The target was the RAMA domain of human ankyrin repeat domain-containing protein 31.

Target sequence: KKALNYSTAPKKKCIQIKDLILLGRINPGNNILEFKTQETTHKASILLNGKLKVESGQIYKNPVTWLKDLLGGNSYVTWNYAWSKVTYLGKELLRY

Starting minibinder sequence: NLLDENGLTIRQANLIPGIYWSLDDILDEGKPSERERMYIEMALSALGEIIQEYDERVDEALQ

Structure prediction before any mutation:
Amino acid sequence: KKALNYSTAPKKKCIQIKDLILLGRINPGNNILEFKTQETTHKASILLNGKLKVESGQIYKNPVTWLKDLLGGNSYVTWNYAWSKVTYLGKELLRY
Amino acid sequence: NLLDENGLTIRQANLIPGIYWSLDDILDEGKPSERERMYIEMALSALGEIIQEYDERVDEALQ
């Protein structure tokens, strides 16, 4: 019997918003993503193609690029941080 | 900021993801030739490995 092979390379491609839409786990929607800071709750819409659109009309490729811009552009934002802090329907993106 | 303590400025650390996403946009929207796609995919693979390693270090430092 072949042993389980967990020595394969670490997952190099992180799941994206469009993947969750295709899997039916989340849906596009207006102002459906939230990121809370001490000062305010920032919202973003999920577009059909999985990109994000904010109230100013600016479009971001993903939650990482959105949070990088919000935090000043000089911050290093990991996928794990962005997906753990941005919520969809009150639950972290990471949990979908 | 833990990134400065690890020997990179934040600007330097952000160069690699910036290039990665620019190349990814070209694959999605730029209609590259098969040869161009091959080179871009090779670059994305290499950049993705660097990003993954750096993200893991950052995530560990935040714990």

All structures and binding effects described here were predicted by computation rather than measured.

The first candidate carried Q52→E in the binder's second helix, and predicted affinity was essentially unchanged. Q52 had only grazed target P10 and K12, and the glutamate found no steady partner. Contacts appeared elsewhere, including a salt bridge from binder D25 to target K51, but brought no net benefit. The starting design remained the current lead.

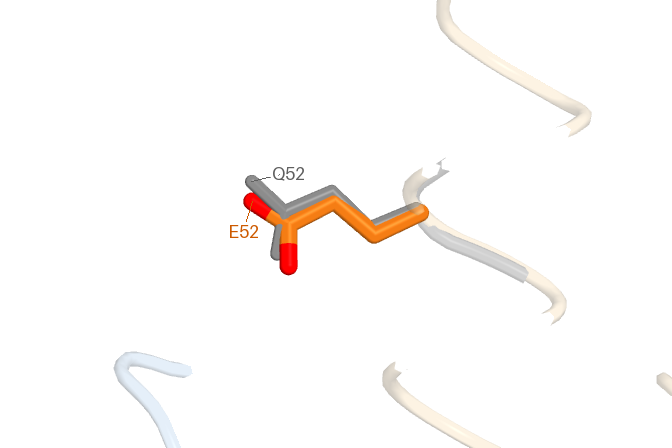
Q52→E, with the old binder laid onto the new pose and no target residue near enough to draw; close-ups show old side chains in gray, new ones in orange and target residues in blue. These views use one predicted model apiece and draw its polar contacts as dashes; only those that persist from model to model count as bonds in the text.

Given Y54→I and D59→T together, modelled binding dropped sharply. Both sit in helix 2, where Y54 had rested against target Y76 and D59 had hydrogen-bonded to target T78. The candidate could not be placed reliably on the target, and the loss could not be assigned to either swap.

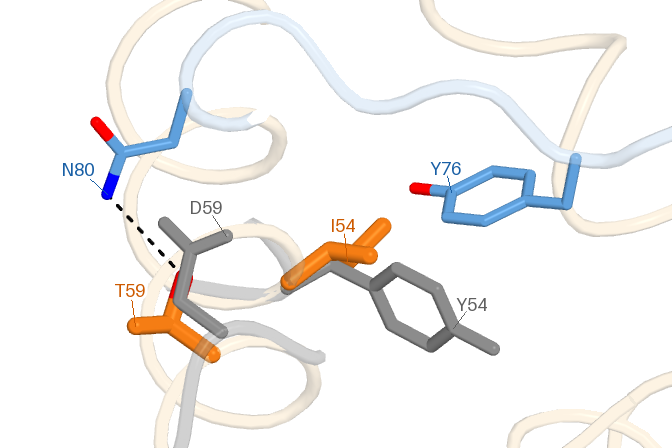
Y54→I and D59→T near target Y76 and N80, with the old binder laid onto the new pose.

The candidate combining I10→Y and D59→S was predicted to bind far less tightly than the current lead. I10, in helix 1, had lain against target N74 and S75. No dependable pose emerged, so the bulkier ring at 10, the missing carboxylate at 59, or both could have been responsible.

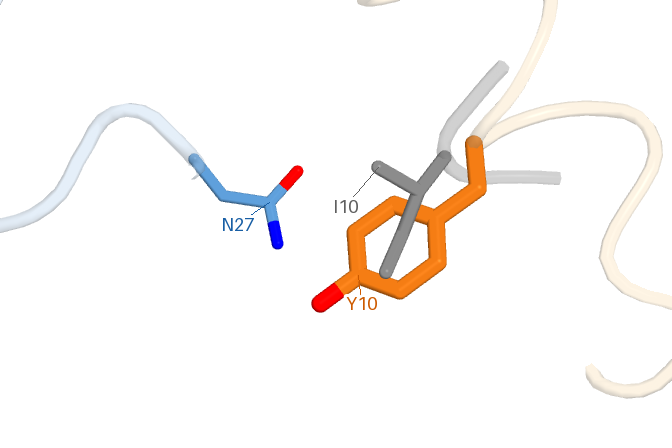
I10→Y and target N27, with the old binder overlaid on the new pose.

Pairing N14→D with Q52→W made computed binding much weaker. N14, in helix 1, had hydrogen-bonded to target K68 and the backbone of target S75. Aspartate lacks the amide's hydrogen-bond donor, which may have mattered, but the docking was uncertain and the large tryptophan was another possible cause.

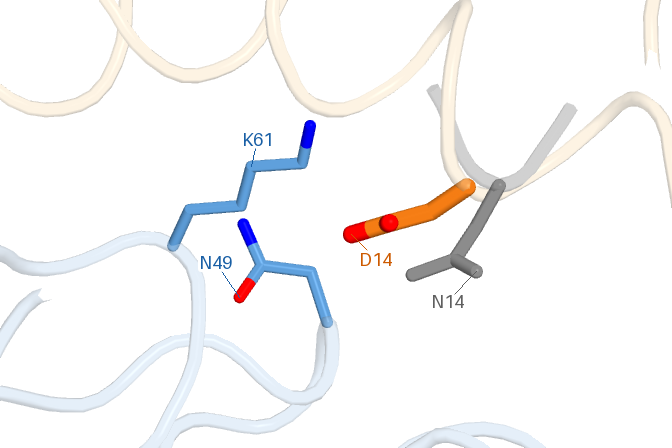
N14→D with target N49 and K61, the old binder superposed on the new pose.

Next, Q52→E was examined alongside Y54→H. Predicted binding was diminished, and the binder had no well-defined placement. Since Q52→E had been neutral alone, the histidine was the likelier cause. Its smaller, more polar ring probably made a poor substitute for tyrosine against target Y76.

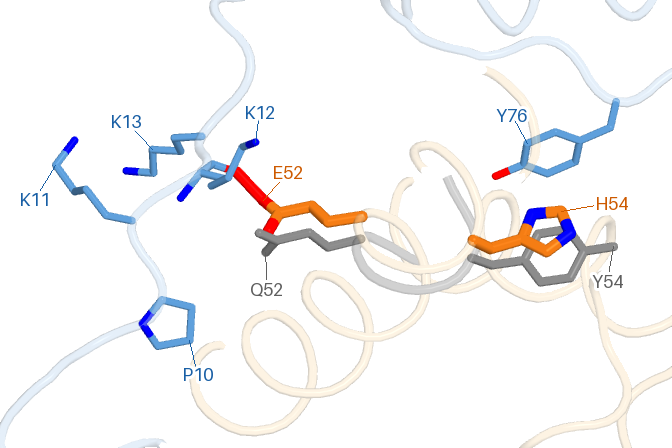
Q52→E and Y54→H with target P10, K11, K12, K13 and Y76.

The verdict on E41→Y, in helix 2, was slightly improved binding in the model. Neither side chain touched the target consistently. The pose shifted and binder D25 gained a salt bridge to target K51, so the benefit may have been indirect, although that same bridge had accompanied Q52→E without helping. This candidate became the current lead.

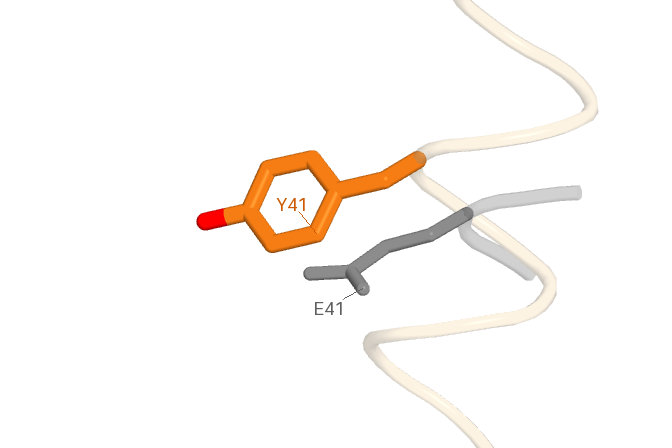
E41→Y, with no target residue close enough to be drawn.

Predicted affinity after D59→E was reduced. The aspartate had both packed against and hydrogen-bonded to target T78, whereas the glutamate candidate gave no trustworthy pose. The swap kept the charge and added just one methylene, which suggested that this site depended on side-chain reach and geometry, and that an acid alone was not enough.

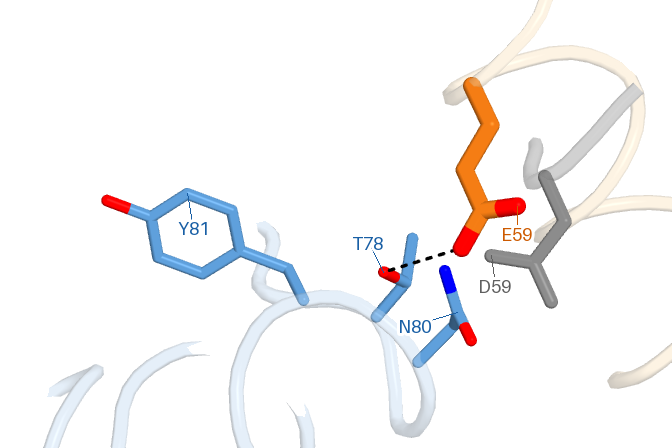
D59→E beside target T78, N80 and Y81.

With D28→W in helix 1, computed binding fell. D28 had only brushed target K18, while the tryptophan settled against target Y6 and S7 in a shifted pose. Binder Y20 gained hydrogen bonds to the backbone of target T8 and A9, and binder I10 left target N74 and S75. The new contacts apparently did not repay the rearrangement or the loss of an acid near a lysine.

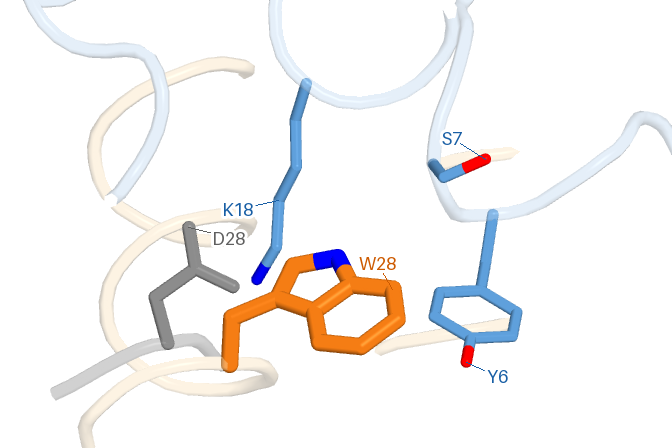
D28→W with target Y6, S7 and K18.

The candidate carrying P17→Q and S45→D was predicted to bind far more tightly than the current lead. In helix 1, Q17 kept proline's contact with target Y76 and added a hydrogen bond to the backbone of target V77; removing a proline may also have steadied the helix. In helix 2, S45 had scarcely reached target K11, whereas D45 formed a salt bridge with target K13. Binder I10 lost its contacts with target N74 and S75, which therefore seemed dispensable. Either swap could have driven the gain, and both were carried forward.

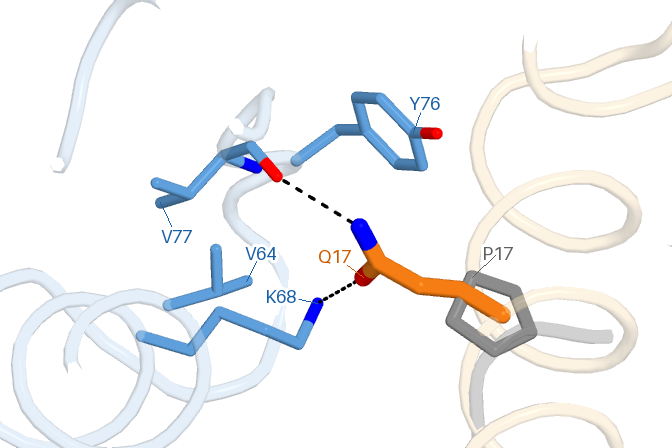
P17→Q among target V64, K68, Y76 and V77.

Together, G18→D and E49→D made modelled binding no different. D18, in helix 1, formed a salt bridge with target K68 where glycine had no steady contact, while position 49 in helix 2 went from no steady partner to skimming target K11 and K12. Binder D24 traded target K61 for K18, and binder W21 also left K61. Gains and losses may have cancelled, and neither swap was kept.

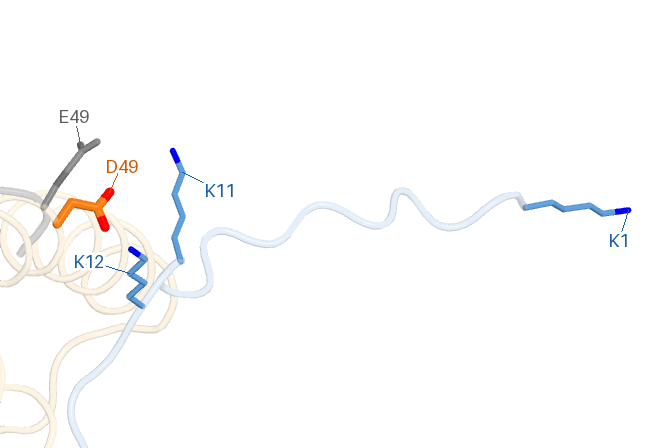
E49→D with target K1, K11 and K12.

D24→W and M42→V were then examined as a pair, and they lowered predicted binding. D24, in helix 1, gave up its salt bridge to target K61 for tryptophan packing against target K12. M42, in helix 2, had nestled against target L4 and Y6, but the shorter valine hardly reached L4. Binder D25 also lost its bridge to target K51. Poorer charge pairing and poorer packing were both plausible causes.

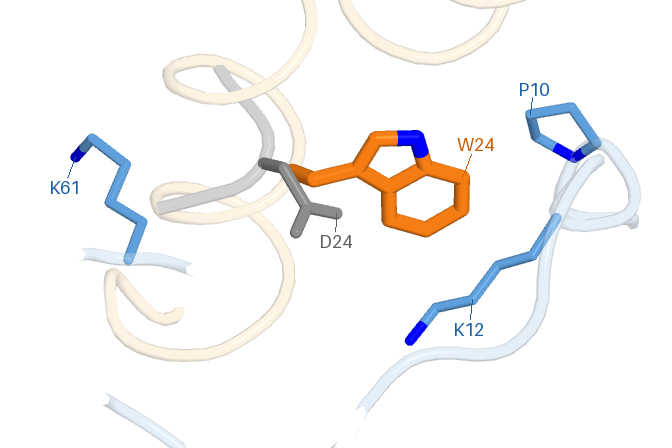
D24→W with target P10, K12 and K61.

For D45→S with D59→E, the computed verdict was reduced binding. Restoring serine exchanged the salt bridge to target K13 for simple contact with target K11. E59 still hydrogen-bonded to target T78, but this swap had already been unfavorable alone, so the result did not establish how much D45 was worth.

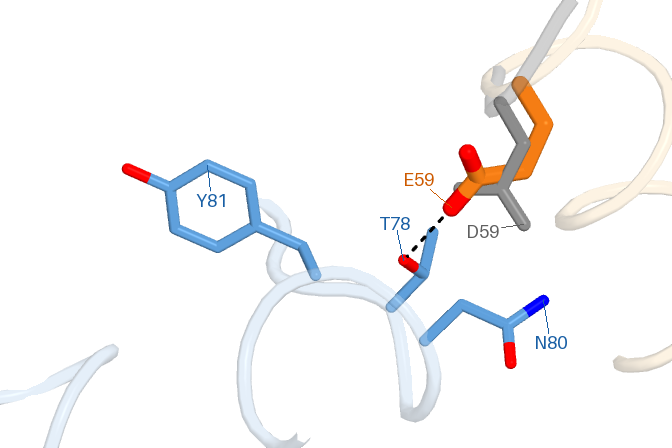
D59→E shown with target T78, N80 and Y81.

After W21→D in helix 1, predicted affinity improved. The tryptophan had spread across target Q16, K61 and N62, while the aspartate touched only K61. Elsewhere, binder Q17 gained a hydrogen bond to target Y76, binder D24 a salt bridge to target K18, and binder D55 a hydrogen bond to the backbone of target W79. A small acid probably suited this lysine-rich surface and allowed both helices to seat better. This candidate became the current lead.

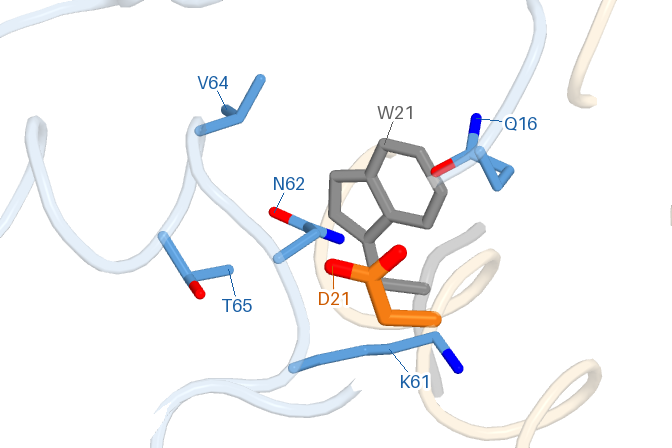
W21→D with target Q16, K61, N62, V64 and T65.

Given D28→E, modelled binding stayed level. By now D28 formed a salt bridge with target K18, and glutamate preserved it, although the bridges from binder D24 to target K18 and from binder D25 to target K51 were lost. This position appeared to accept either acid, and the current lead kept its aspartate.

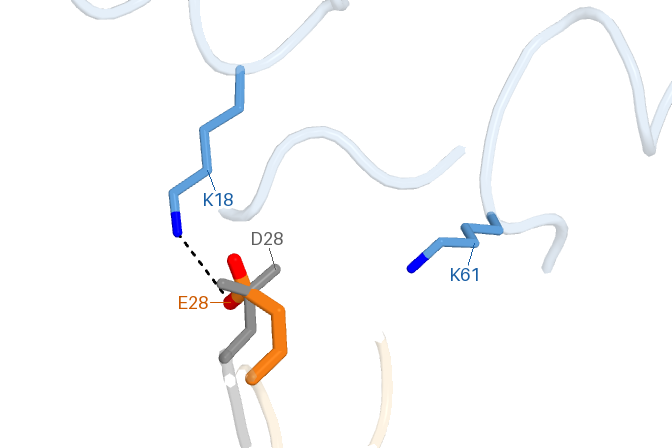
D28→E with target K18 and K61.

The candidate with both Q17→P and D21→W was predicted to bind far less tightly than the current lead. Proline still touched target Y76 but lacked glutamine's hydrogen bonds to target K68, Y76 and the V77 backbone. Tryptophan returned to target Q16, K61 and N62, and binder N14 lost its hydrogen bond to target K68. The fall was larger than the earlier gain at position 21, and it came with D45 still present, hinting that Q17 mattered in its own right.

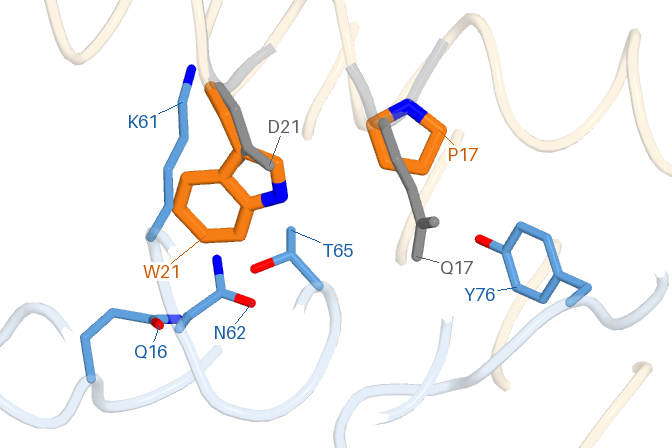
Q17→P and D21→W with target Q16, K61, N62, T65 and Y76, the old binder laid onto the new pose.

D59→S made computed binding much weaker, leaving no reliable bound arrangement. Serine can hydrogen-bond, but it is shorter than aspartate and uncharged, and presumably could not reproduce the hold on target T78. This swap alone might therefore have explained the earlier loss when it accompanied I10→Y.

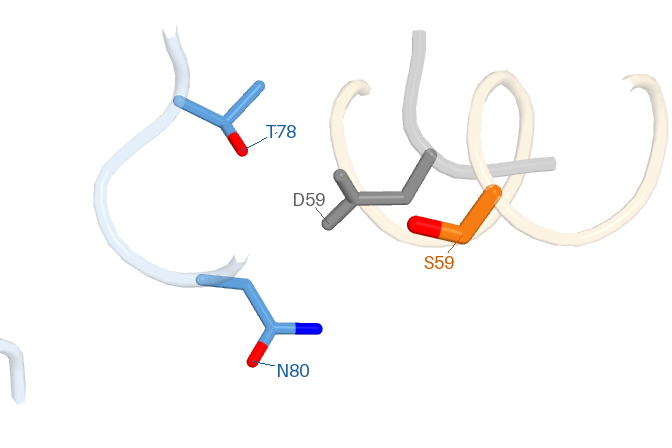
D59→S near target T78 and N80.

N14→Y was examined on its own, and predicted binding was greatly diminished. In the current lead, N14 hydrogen-bonded to target K68 and the S75 backbone while leaning on target Y76. The tyrosine candidate could not be docked with confidence, so crowding of this target loop by the rigid ring was only an inference.

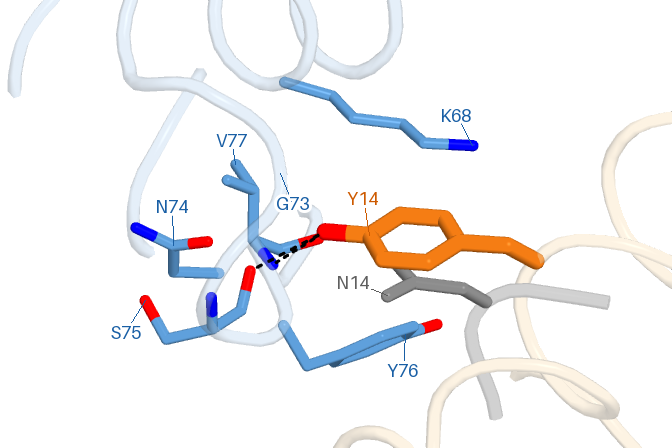
N14→Y with target K68 and the stretch from G73 to V77.

The verdict on N14→M was essentially unchanged binding in the model. Methionine gave up the asparagine's hydrogen bonds but lay along target N74, S75 and Y76, and binder R11 gained a hydrogen bond to target N74. Flexible packing, helped by new contacts elsewhere, could apparently stand in for the polar bonds where a ring could not. N14 was retained.

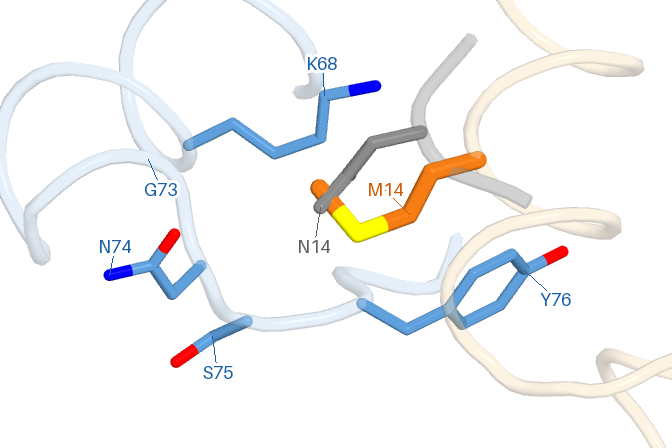
N14→M with target K68, G73, N74, S75 and Y76.

Predicted affinity after E49→W was about the same. E49 had rested against target K11. The tryptophan packed against target S7, A9 and K11 and hydrogen-bonded to the backbone of S7 and A9, while binder N14 slipped from target Y76 and binder D24 lost its bridge to target K18. Broader contact with the target's N-terminal stretch brought no net gain, and the swap was not adopted.

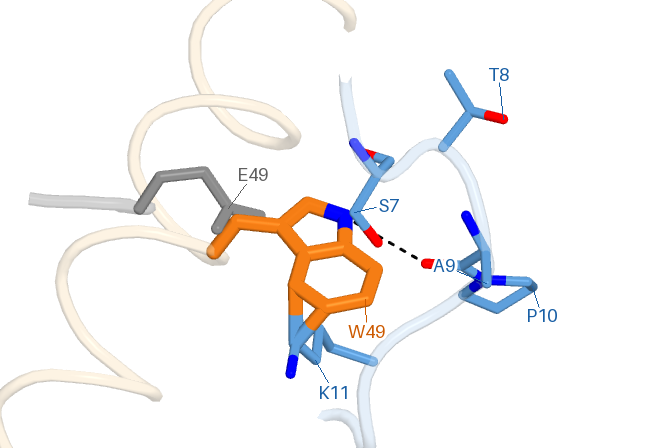
E49→W along target S7, T8, A9, P10 and K11.

The best design overall was the one reached with W21→D, which also carried E41→Y, P17→Q and S45→D. It was predicted to bind far better than the start, with a confidently modelled interface.

Final sequence: NLLDENGLTIRQANLIQGIYDSLDDILDEGKPSERERMYIYMALDALGEIIQEYDERVDEALQ

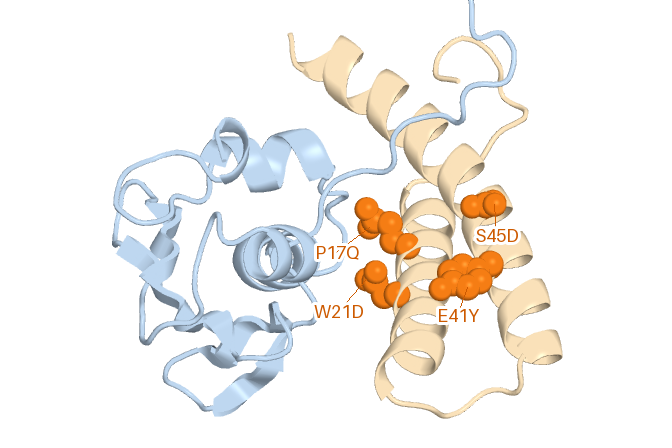
The final complex, with the target in pale blue, the binder in pale orange and the side chains that differ from the start as orange spheres.

The predictions favored a binder that held the target loop from S75 to T78 with both helices. From helix 2, Y54, D55 and V58 gathered around target Y76, and D59 hydrogen-bonded to target T78. Aspartate was preferred at 59 over both glutamate and serine, and tyrosine appeared best at 54, though it was only replaced in paired swaps. From helix 1, A13 touched target Y76, glutamine at 17 supplied hydrogen bonds that proline could not, and position 14 accepted asparagine or flexible methionine but not tyrosine.

They also favored an acidic face on helix 1, with D21, D24, D25, D28 and E29 meeting target K18, K51 and K61. Either acid served at 28. Tryptophan was the residue to avoid here: it fared worse than aspartate at 21 and 28, and was part of an unfavorable pair at 24. Y41 helped slightly without a steady contact, and the separate value of D45 remained unresolved. Extra contacts with the target's N-terminal stretch did not reliably improve predicted binding, which seemed to rest chiefly on a close fit to the Y76 loop and on charge pairing with the lysines.